# Designing a minibinder for a DUF1330 domain-containing protein

The target was a DUF1330 domain-containing protein.

Target sequence: MPAYVIGQVEVTDPETFAKYGAQVPATIEQYGGRYLVRGGATEAIEGDWAPPRVVVLEFPTMEQLKKWYYSEEYKPLIALRQQSAKTQLSFVEGYIPS

Starting binder sequence: DIMLAKRLLAEIRMLDIIIDRYYGILRYLWNKYKASSSPKEKKAIYKEINEKLNEAEPIQDAIMRRERLLERVRAALSGKSSSQ

Backbone model:
Amino acid sequence: MPAYVIGQVEVTDPETFAKYGAQVPATIEQYGGRYLVRGGATEAIEGDWAPPRVVVLEFPTMEQLKKWYYSEEYKPLIALRQQSAKTQLSFVEGYIPS
Amino acid sequence: DIMLAKRLLAEIRMLDIIIDRYYGILRYLWNKYKASSSPKEKKAIYKEINEKLNEAEPIQDAIMRRERLLERVRAALSGKSSSQ
Repeated sequence: MPAYVIGQVEVTDPETFAKYGAQVPATIEQYGGRYLVRGGATEAIEGDWAPPRVVVLEFPTMEQLKKWYYSEEYKPLIALRQQSAKTQLSFVEGYIPS
Repeated sequence: DIMLAKRLLAEIRMLDIIIDRYYGILRYLWNKYKASSSPKEKKAIYKEINEKLNEAEPIQDAIMRRERLLERVRAALSGKSSSQ
């Protein structure tokens, strides 16, 4: 069952965030994940939800997603992200139609 | 070895140009974003910032290579006395 990180990111210090952004993809790949959305343009169609930056990551399982998030590789990058952006993240279980 | 150090320093200067240009563009866009009072203009600038942020991986690679080259420069000059 695939699992997803869905995040809303408001970058407040782009130079610092760039250092985070450069390092994080390798940690994601190491745990079998990949970006599906990485700051692509957003448009509010119904309601007023159009965050400045949206990220969507896909992992093979929720277990792999959590191993990545709490890993020695990613954990130090959390501080770098939080000092350079306002973020809201959720872990979301995927759906595979039968 | 002075000749090796000179060659390595030339490469470091090329890497510095690339790195400085990237962060200069980010700084320019951020200052433009902060200075704008138009919501439409701010959204357009933020889109450019988002695109530039996704280009950071090669810049980090350049920074890491620059640091390794600096170590080699120091090694190449290790036969000289230092006040450090």

Every structure and binding outcome described here came from computation, not from experiment.

## Round 1: R27Y and N54Y

We begin with a pair of changes. Arg27, in the binder's first helix, formed a salt bridge with target Glu15. Asn54, in its second, hydrogen-bonded to target Arg53 and the backbone of Arg38.

With tyrosine at both positions, the binder's predicted hold loosened greatly. The complex could not be modelled reliably, and neither change could be blamed individually. The starting design remained the parent, the best so far and the basis for the next round.

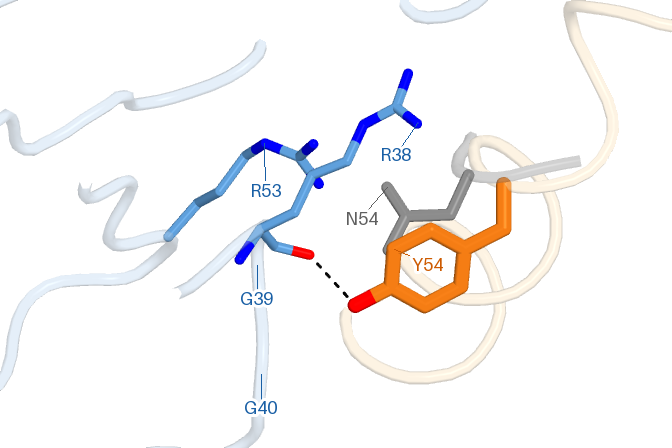
N54Y near target Arg38, Gly39 and Arg53, with the old side chain gray, the new one orange and target residues blue. Only one of the repeated predictions is pictured each time, with dashes for its possible hydrogen bonds; the description keeps to bonds found in a majority of the models.

## Round 2: Y23F and A56F

The binder's Tyr23, in the first helix, lay against target Glu15, and its Ala56, in the second, against Ala18 and Ala22.

These changes rendered the binder less potent than the parent in the prediction, and were dropped. Phe23 added target Ala18 and Lys19, while Phe56 turned to Pro25 and Arg38, and binder Glu57 lost its salt bridge to Arg38. The ring at 56 may have crowded its neighbour, though it was never tested alone.

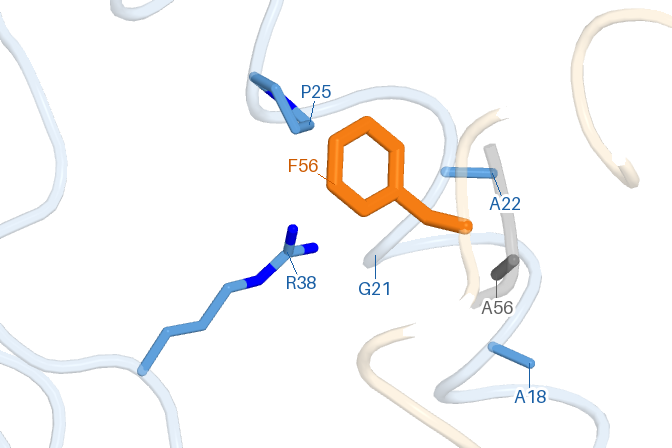
A56F with target Ala18, Ala22, Pro25 and Arg38.

## Round 3: Y23A

Next, binder Tyr23, resting on target Glu15, was cut back to alanine.

The predicted outcome against the parent was a loss, so tyrosine stayed. Ala23 still touched Glu15, but binder Leu53 slipped off target Pro14, and Ala56 off Ala18. Perhaps the large ring helped seat the binder along this target helix.

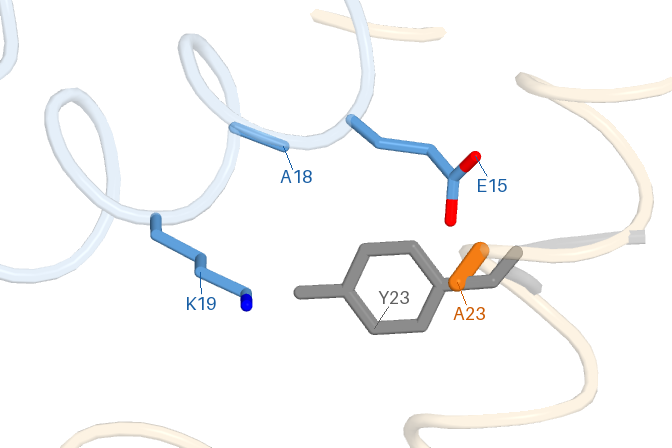
Y23A with target Glu15, Ala18 and Lys19.

## Round 4: A56L

Binder Ala56, facing target Ala18 and Ala22, now became leucine.

Predicted binding was better than the parent's, and this design took its place. Leu56 kept those contacts and reached target Gly21, while binder Tyr23 spread onto Ala18 and Lys19. Alanine and glycine leave room on a helix surface, which a medium-sized aliphatic side chain plausibly filled.

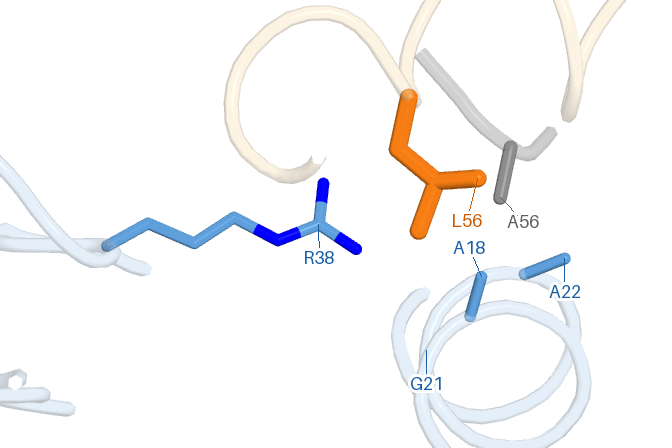
A56L with target Ala18, Gly21 and Ala22.

## Round 5: L53Y

Now consider the binder's Leu53, in the second helix, which nestled against target Val11, Phe17 and Ala18.

With tyrosine introduced, the computed verdict was severe impairment, and the change was discarded. Tyr53 kept those partners and even hydrogen-bonded to the backbone of target Pro14. But binder Asn54 lost its bond to target Arg53, and Leu56 left Ala18. The ring was probably too bulky here, whatever contacts it added.

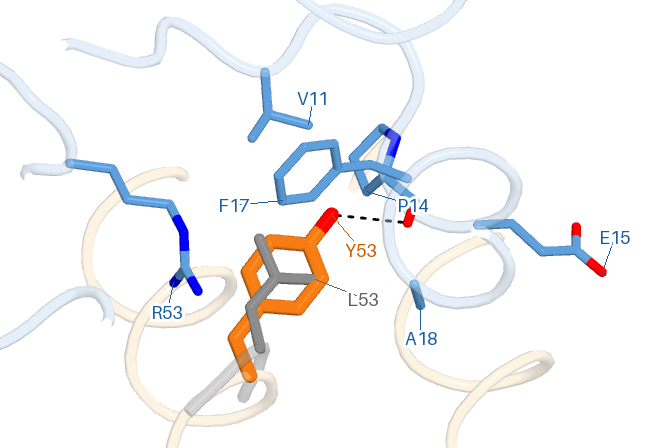
L53Y with target Val11, Pro14, Phe17 and Ala18.

## Round 6: L53E

The same binder leucine, on that nonpolar patch, was changed to glutamate.

According to the prediction, this variant bound far worse than the parent, so leucine stayed. Glu53 abandoned the patch for a salt bridge with target Arg53, and the whole binder shifted. Burying a charge is costly, and an ion pair apparently could not replace the lost packing.

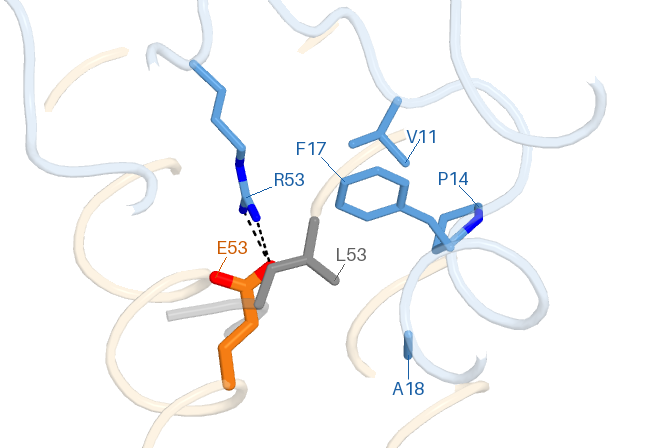
L53E with target Val11, Phe17, Ala18 and Arg53.

## Round 7: Y28D

Tyr28, in the binder's first helix, had no lasting contact with the target.

With aspartate there, the predicted hold tightened, giving a new parent. Asp28 made no lasting contact either, but binder Glu57 gained salt bridges to target Arg38 and Arg53. Any benefit was presumably indirect, perhaps through overall charge or the seating of the helices.

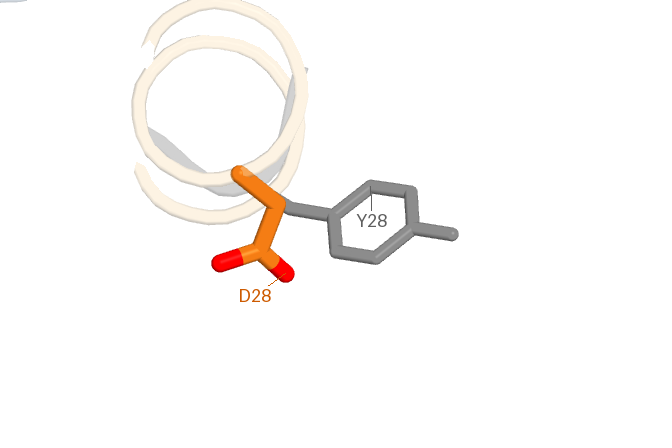
Y28D, with no target residue close enough to be drawn.

## Round 8: W30N

The binder's Trp30, in the first helix, covered target Thr12 and Pro14.

Asparagine left the binder about as potent as the parent in the model, and was not adopted. Asn30 touched only Pro14, suggesting that the big ring had contributed little.

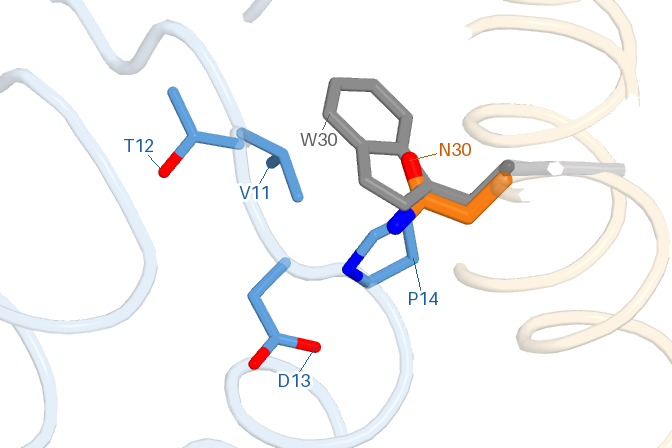
W30N with target Thr12 and Pro14.

## Round 9: I59V

Ile59, in the binder's second helix, did not steadily touch the target.

The predicted outcome for valine was a loss against the parent, which was retained. Val59 also stayed clear, yet binder Asn50 lost its hydrogen bonds to target Gly39 and Arg53. Removing a methyl group may have disturbed the binder's own packing; no direct contact explained the result.

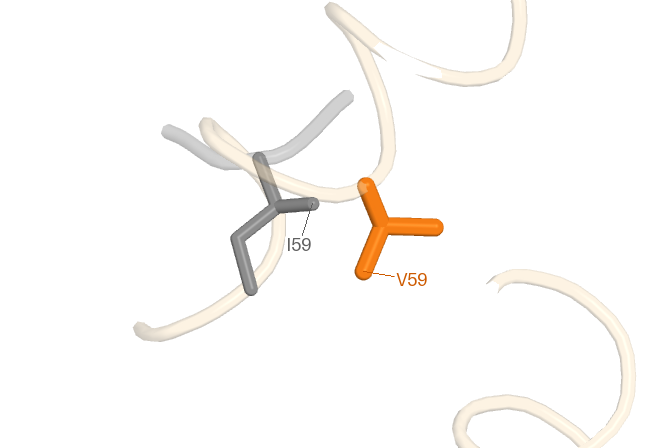
I59V, with no target residue near enough to be shown.

## Round 10: N50M

Binder Asn50, in the second helix, hydrogen-bonded to target Arg53 and to the loop backbone at Gly39.

Predicted binding with methionine was on par with the parent's, and asparagine stayed. Met50 leaned on target Val11 instead, as did binder Leu53, while Glu57 lost its salt bridges. New nonpolar packing seemed to offset the polar losses.

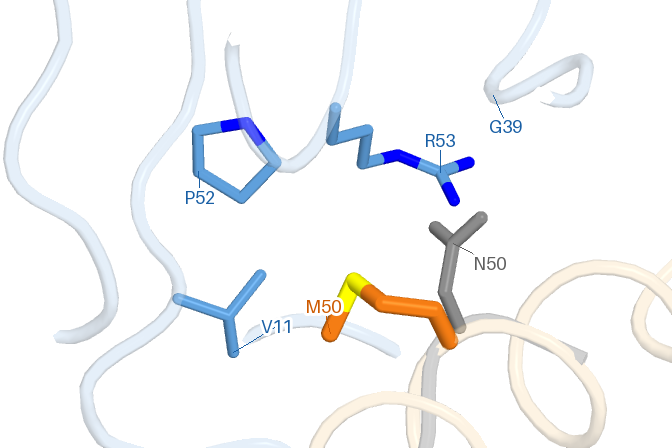
N50M with target Val11, Gly39 and Arg53.

## Round 11: E11Q and Y23L

In the binder's first helix, Glu11 had no regular partner on the target, whereas Tyr23 spanned target Glu15, Ala18 and Lys19.

With both changes introduced, the computed verdict was impairment, and neither was kept. Gln11 remained out of contact, and Leu23 missed Ala18. Reduced coverage was a plausible cause, although the lost charge at 11 could also have mattered.

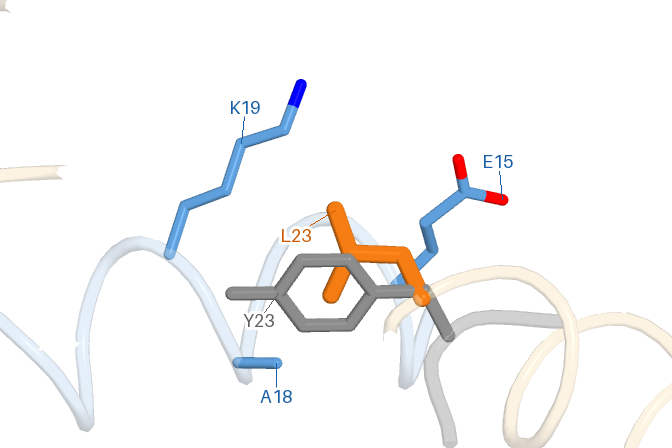
Y23L with target Glu15, Ala18 and Lys19.

## Round 12: E57D

Glu57, in the binder's second helix, formed salt bridges with Arg38 and Arg53 on the target's strands.

According to the prediction, the aspartate variant bound about as well as the parent, which stayed in place. Asp57 preserved the salt bridges, so side-chain length seemed to matter little.

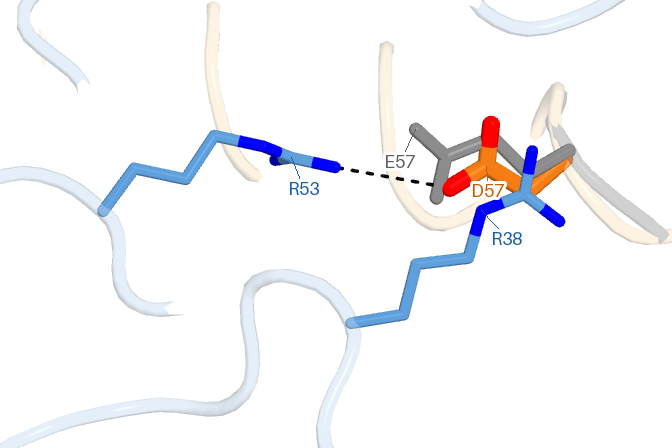
E57D with target Arg38 and Arg53.

## Round 13: E57R

Then binder Glu57, paired with those same arginines, had its charge reversed.

With arginine present, the predicted hold loosened, and the change was set aside. Arg57 hydrogen-bonded to the backbone of target Arg38, but brought positive charge close to Arg38 and Arg53. Repulsion was the likely cost, consistent with aspartate being tolerated.

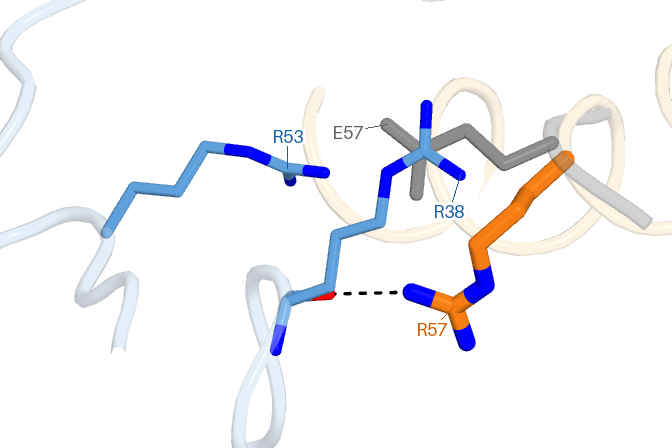
E57R with target Arg38 and Arg53.

## Round 14: Y23L and N50M

Here two earlier changes met. Binder Tyr23 lay across target Glu15, Ala18 and Lys19, and binder Asn50 bonded to Gly39 and Arg53.

Together they made the binder less potent than the parent in the model, and were dropped. Leu23 touched only target Glu15, while Met50 rested on Val11 and Arg53. Since N50M alone had been neutral, suspicion fell on losing the ring at 23.

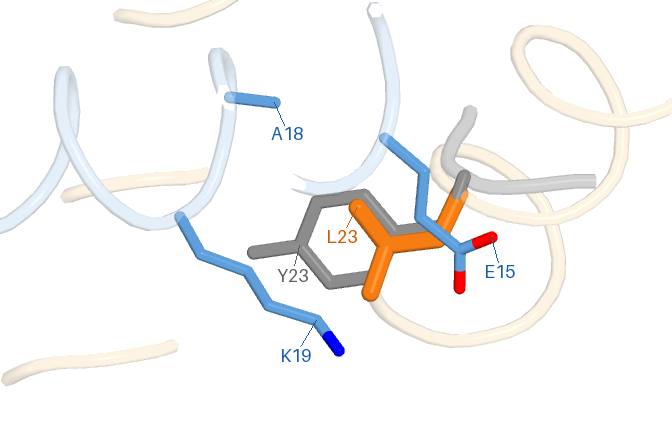
Y23L with target Glu15, Ala18 and Lys19.

## Round 15: R27K

We return to binder Arg27 and its salt bridge with target Glu15.

The predicted outcome for lysine, relative to the parent, was a loss, so arginine stayed. Lys27 only grazed Glu15, and binder Glu57 lost its salt bridges too. Charge alone apparently fell short; arginine's longer reach and broad guanidinium group probably suited this glutamate.

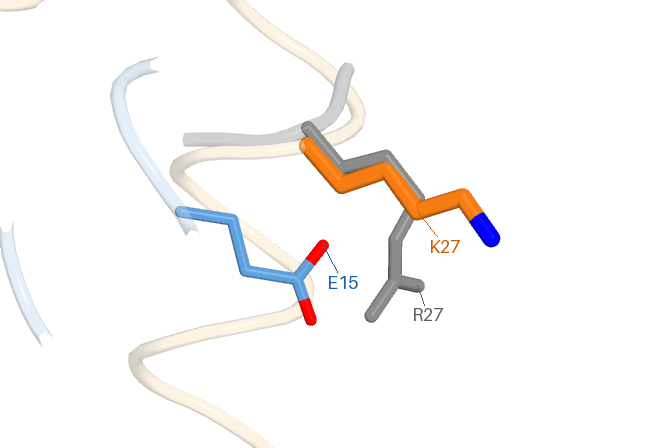
R27K with target Glu15.

## Round 16: W30G and R68Q

Binder Trp30 sat over target Thr12 and Pro14, while Arg68, late in the binder's second helix, formed a salt bridge with target Glu29.

Predicted binding after both changes was better than the parent's, and both were carried forward. Gly30 scarcely reached Pro14, and Gln68 hydrogen-bonded to Glu29. Binder Arg65 took up a salt bridge with Glu29, and Tyr46 gained a bond to the backbone of target Val9. The binder may have settled more comfortably, but neither change could be credited alone.

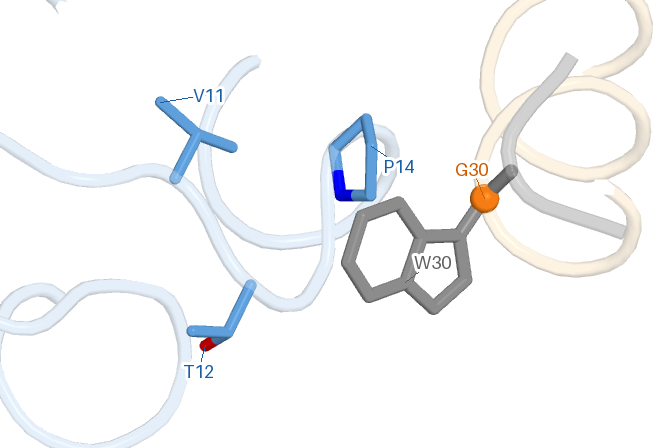
W30G with target Thr12 and Pro14.

## Round 17: Y46W and L56I

In the binder's second helix, Tyr46 hydrogen-bonded to the backbone of target Val9 and Val11 and touched Val11 and Pro52. Binder Leu56 by now only brushed target Ala18.

With both substitutions introduced, the computed verdict was essentially no change, and the parent stood. Trp46 kept only target Pro52, while Ile56 settled on Ala18 and binder Ile49 gained Val11. Added packing may have balanced the lost hydrogen bonds.

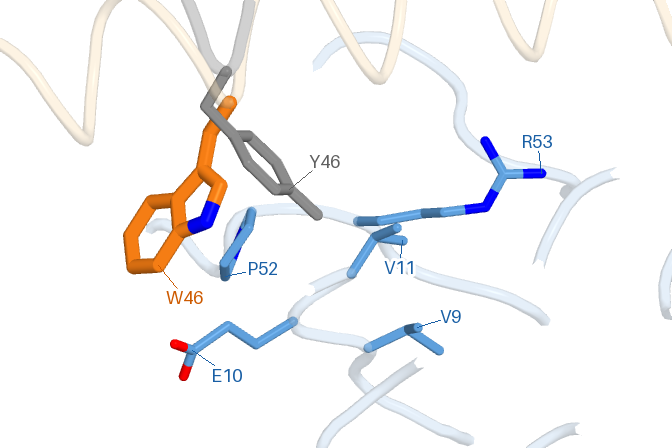
Y46W with target Val9, Val11 and Pro52.

## Round 18: L53Q and Q60E

Binder Leu53 pressed against target Phe17, Ala18 and Arg53. Further along that helix, Gln60 touched target Ala22 and hydrogen-bonded to the backbone of Ala18.

According to the prediction, this variant bound worse than the parent, and it was not kept. Gln53 traded its packing for a bond to the backbone of target Pro14, while Glu60 kept only Ala22. Either could have hurt: glutamine is polar for that patch, and glutamate's charged side chain cannot donate a hydrogen bond.

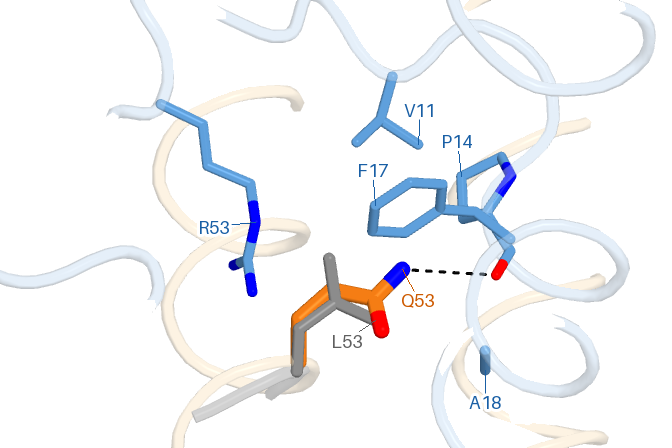
L53Q with target Pro14, Phe17, Ala18 and Arg53.

## The final design

The best design came from round 16 and carried Y28D, W30G, A56L and R68Q. It had a confidently modelled interface and was predicted to bind far better than the start.

Final binder sequence: DIMLAKRLLAEIRMLDIIIDRYYGILRDLGNKYKASSSPKEKKAIYKEINEKLNELEPIQDAIMRREQLLERVRAALSGKSSSQ

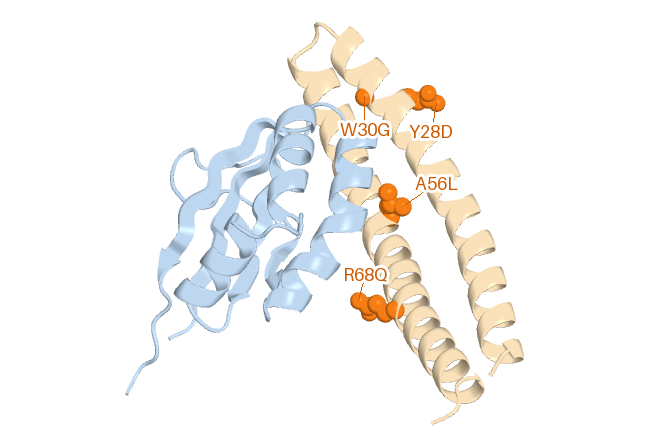
The final complex, with the target pale blue, the binder pale orange and side chains that differ from the start as orange spheres.

## What this target wants

So what did the predictions favor? Above all, leucine at binder position 53, against target Phe17 and Ala18, where bulky or charged replacements fared far worse. Along the same target helix, they favored tyrosine at binder 23 over smaller side chains, arginine over lysine at 27 facing Glu15, and a medium aliphatic residue at 56.

Opposite target Arg38 and Arg53, they favored either acidic residue at binder 57 and disfavored positive charge. Binder Asp61 also paired with Arg38, Tyr46, Asn50, Asn54 and Gln60 bonded to target backbone, and Arg65 and Gln68 met target Glu29, though these roles were less well established. Position 50 tolerated methionine, and position 30 needed no large ring.

Away from the interface, the predictions favored Asp28 and keeping Ile59 in the binder. They also warned against trading a snug nonpolar fit at binder 53 for an extra hydrogen bond or salt bridge.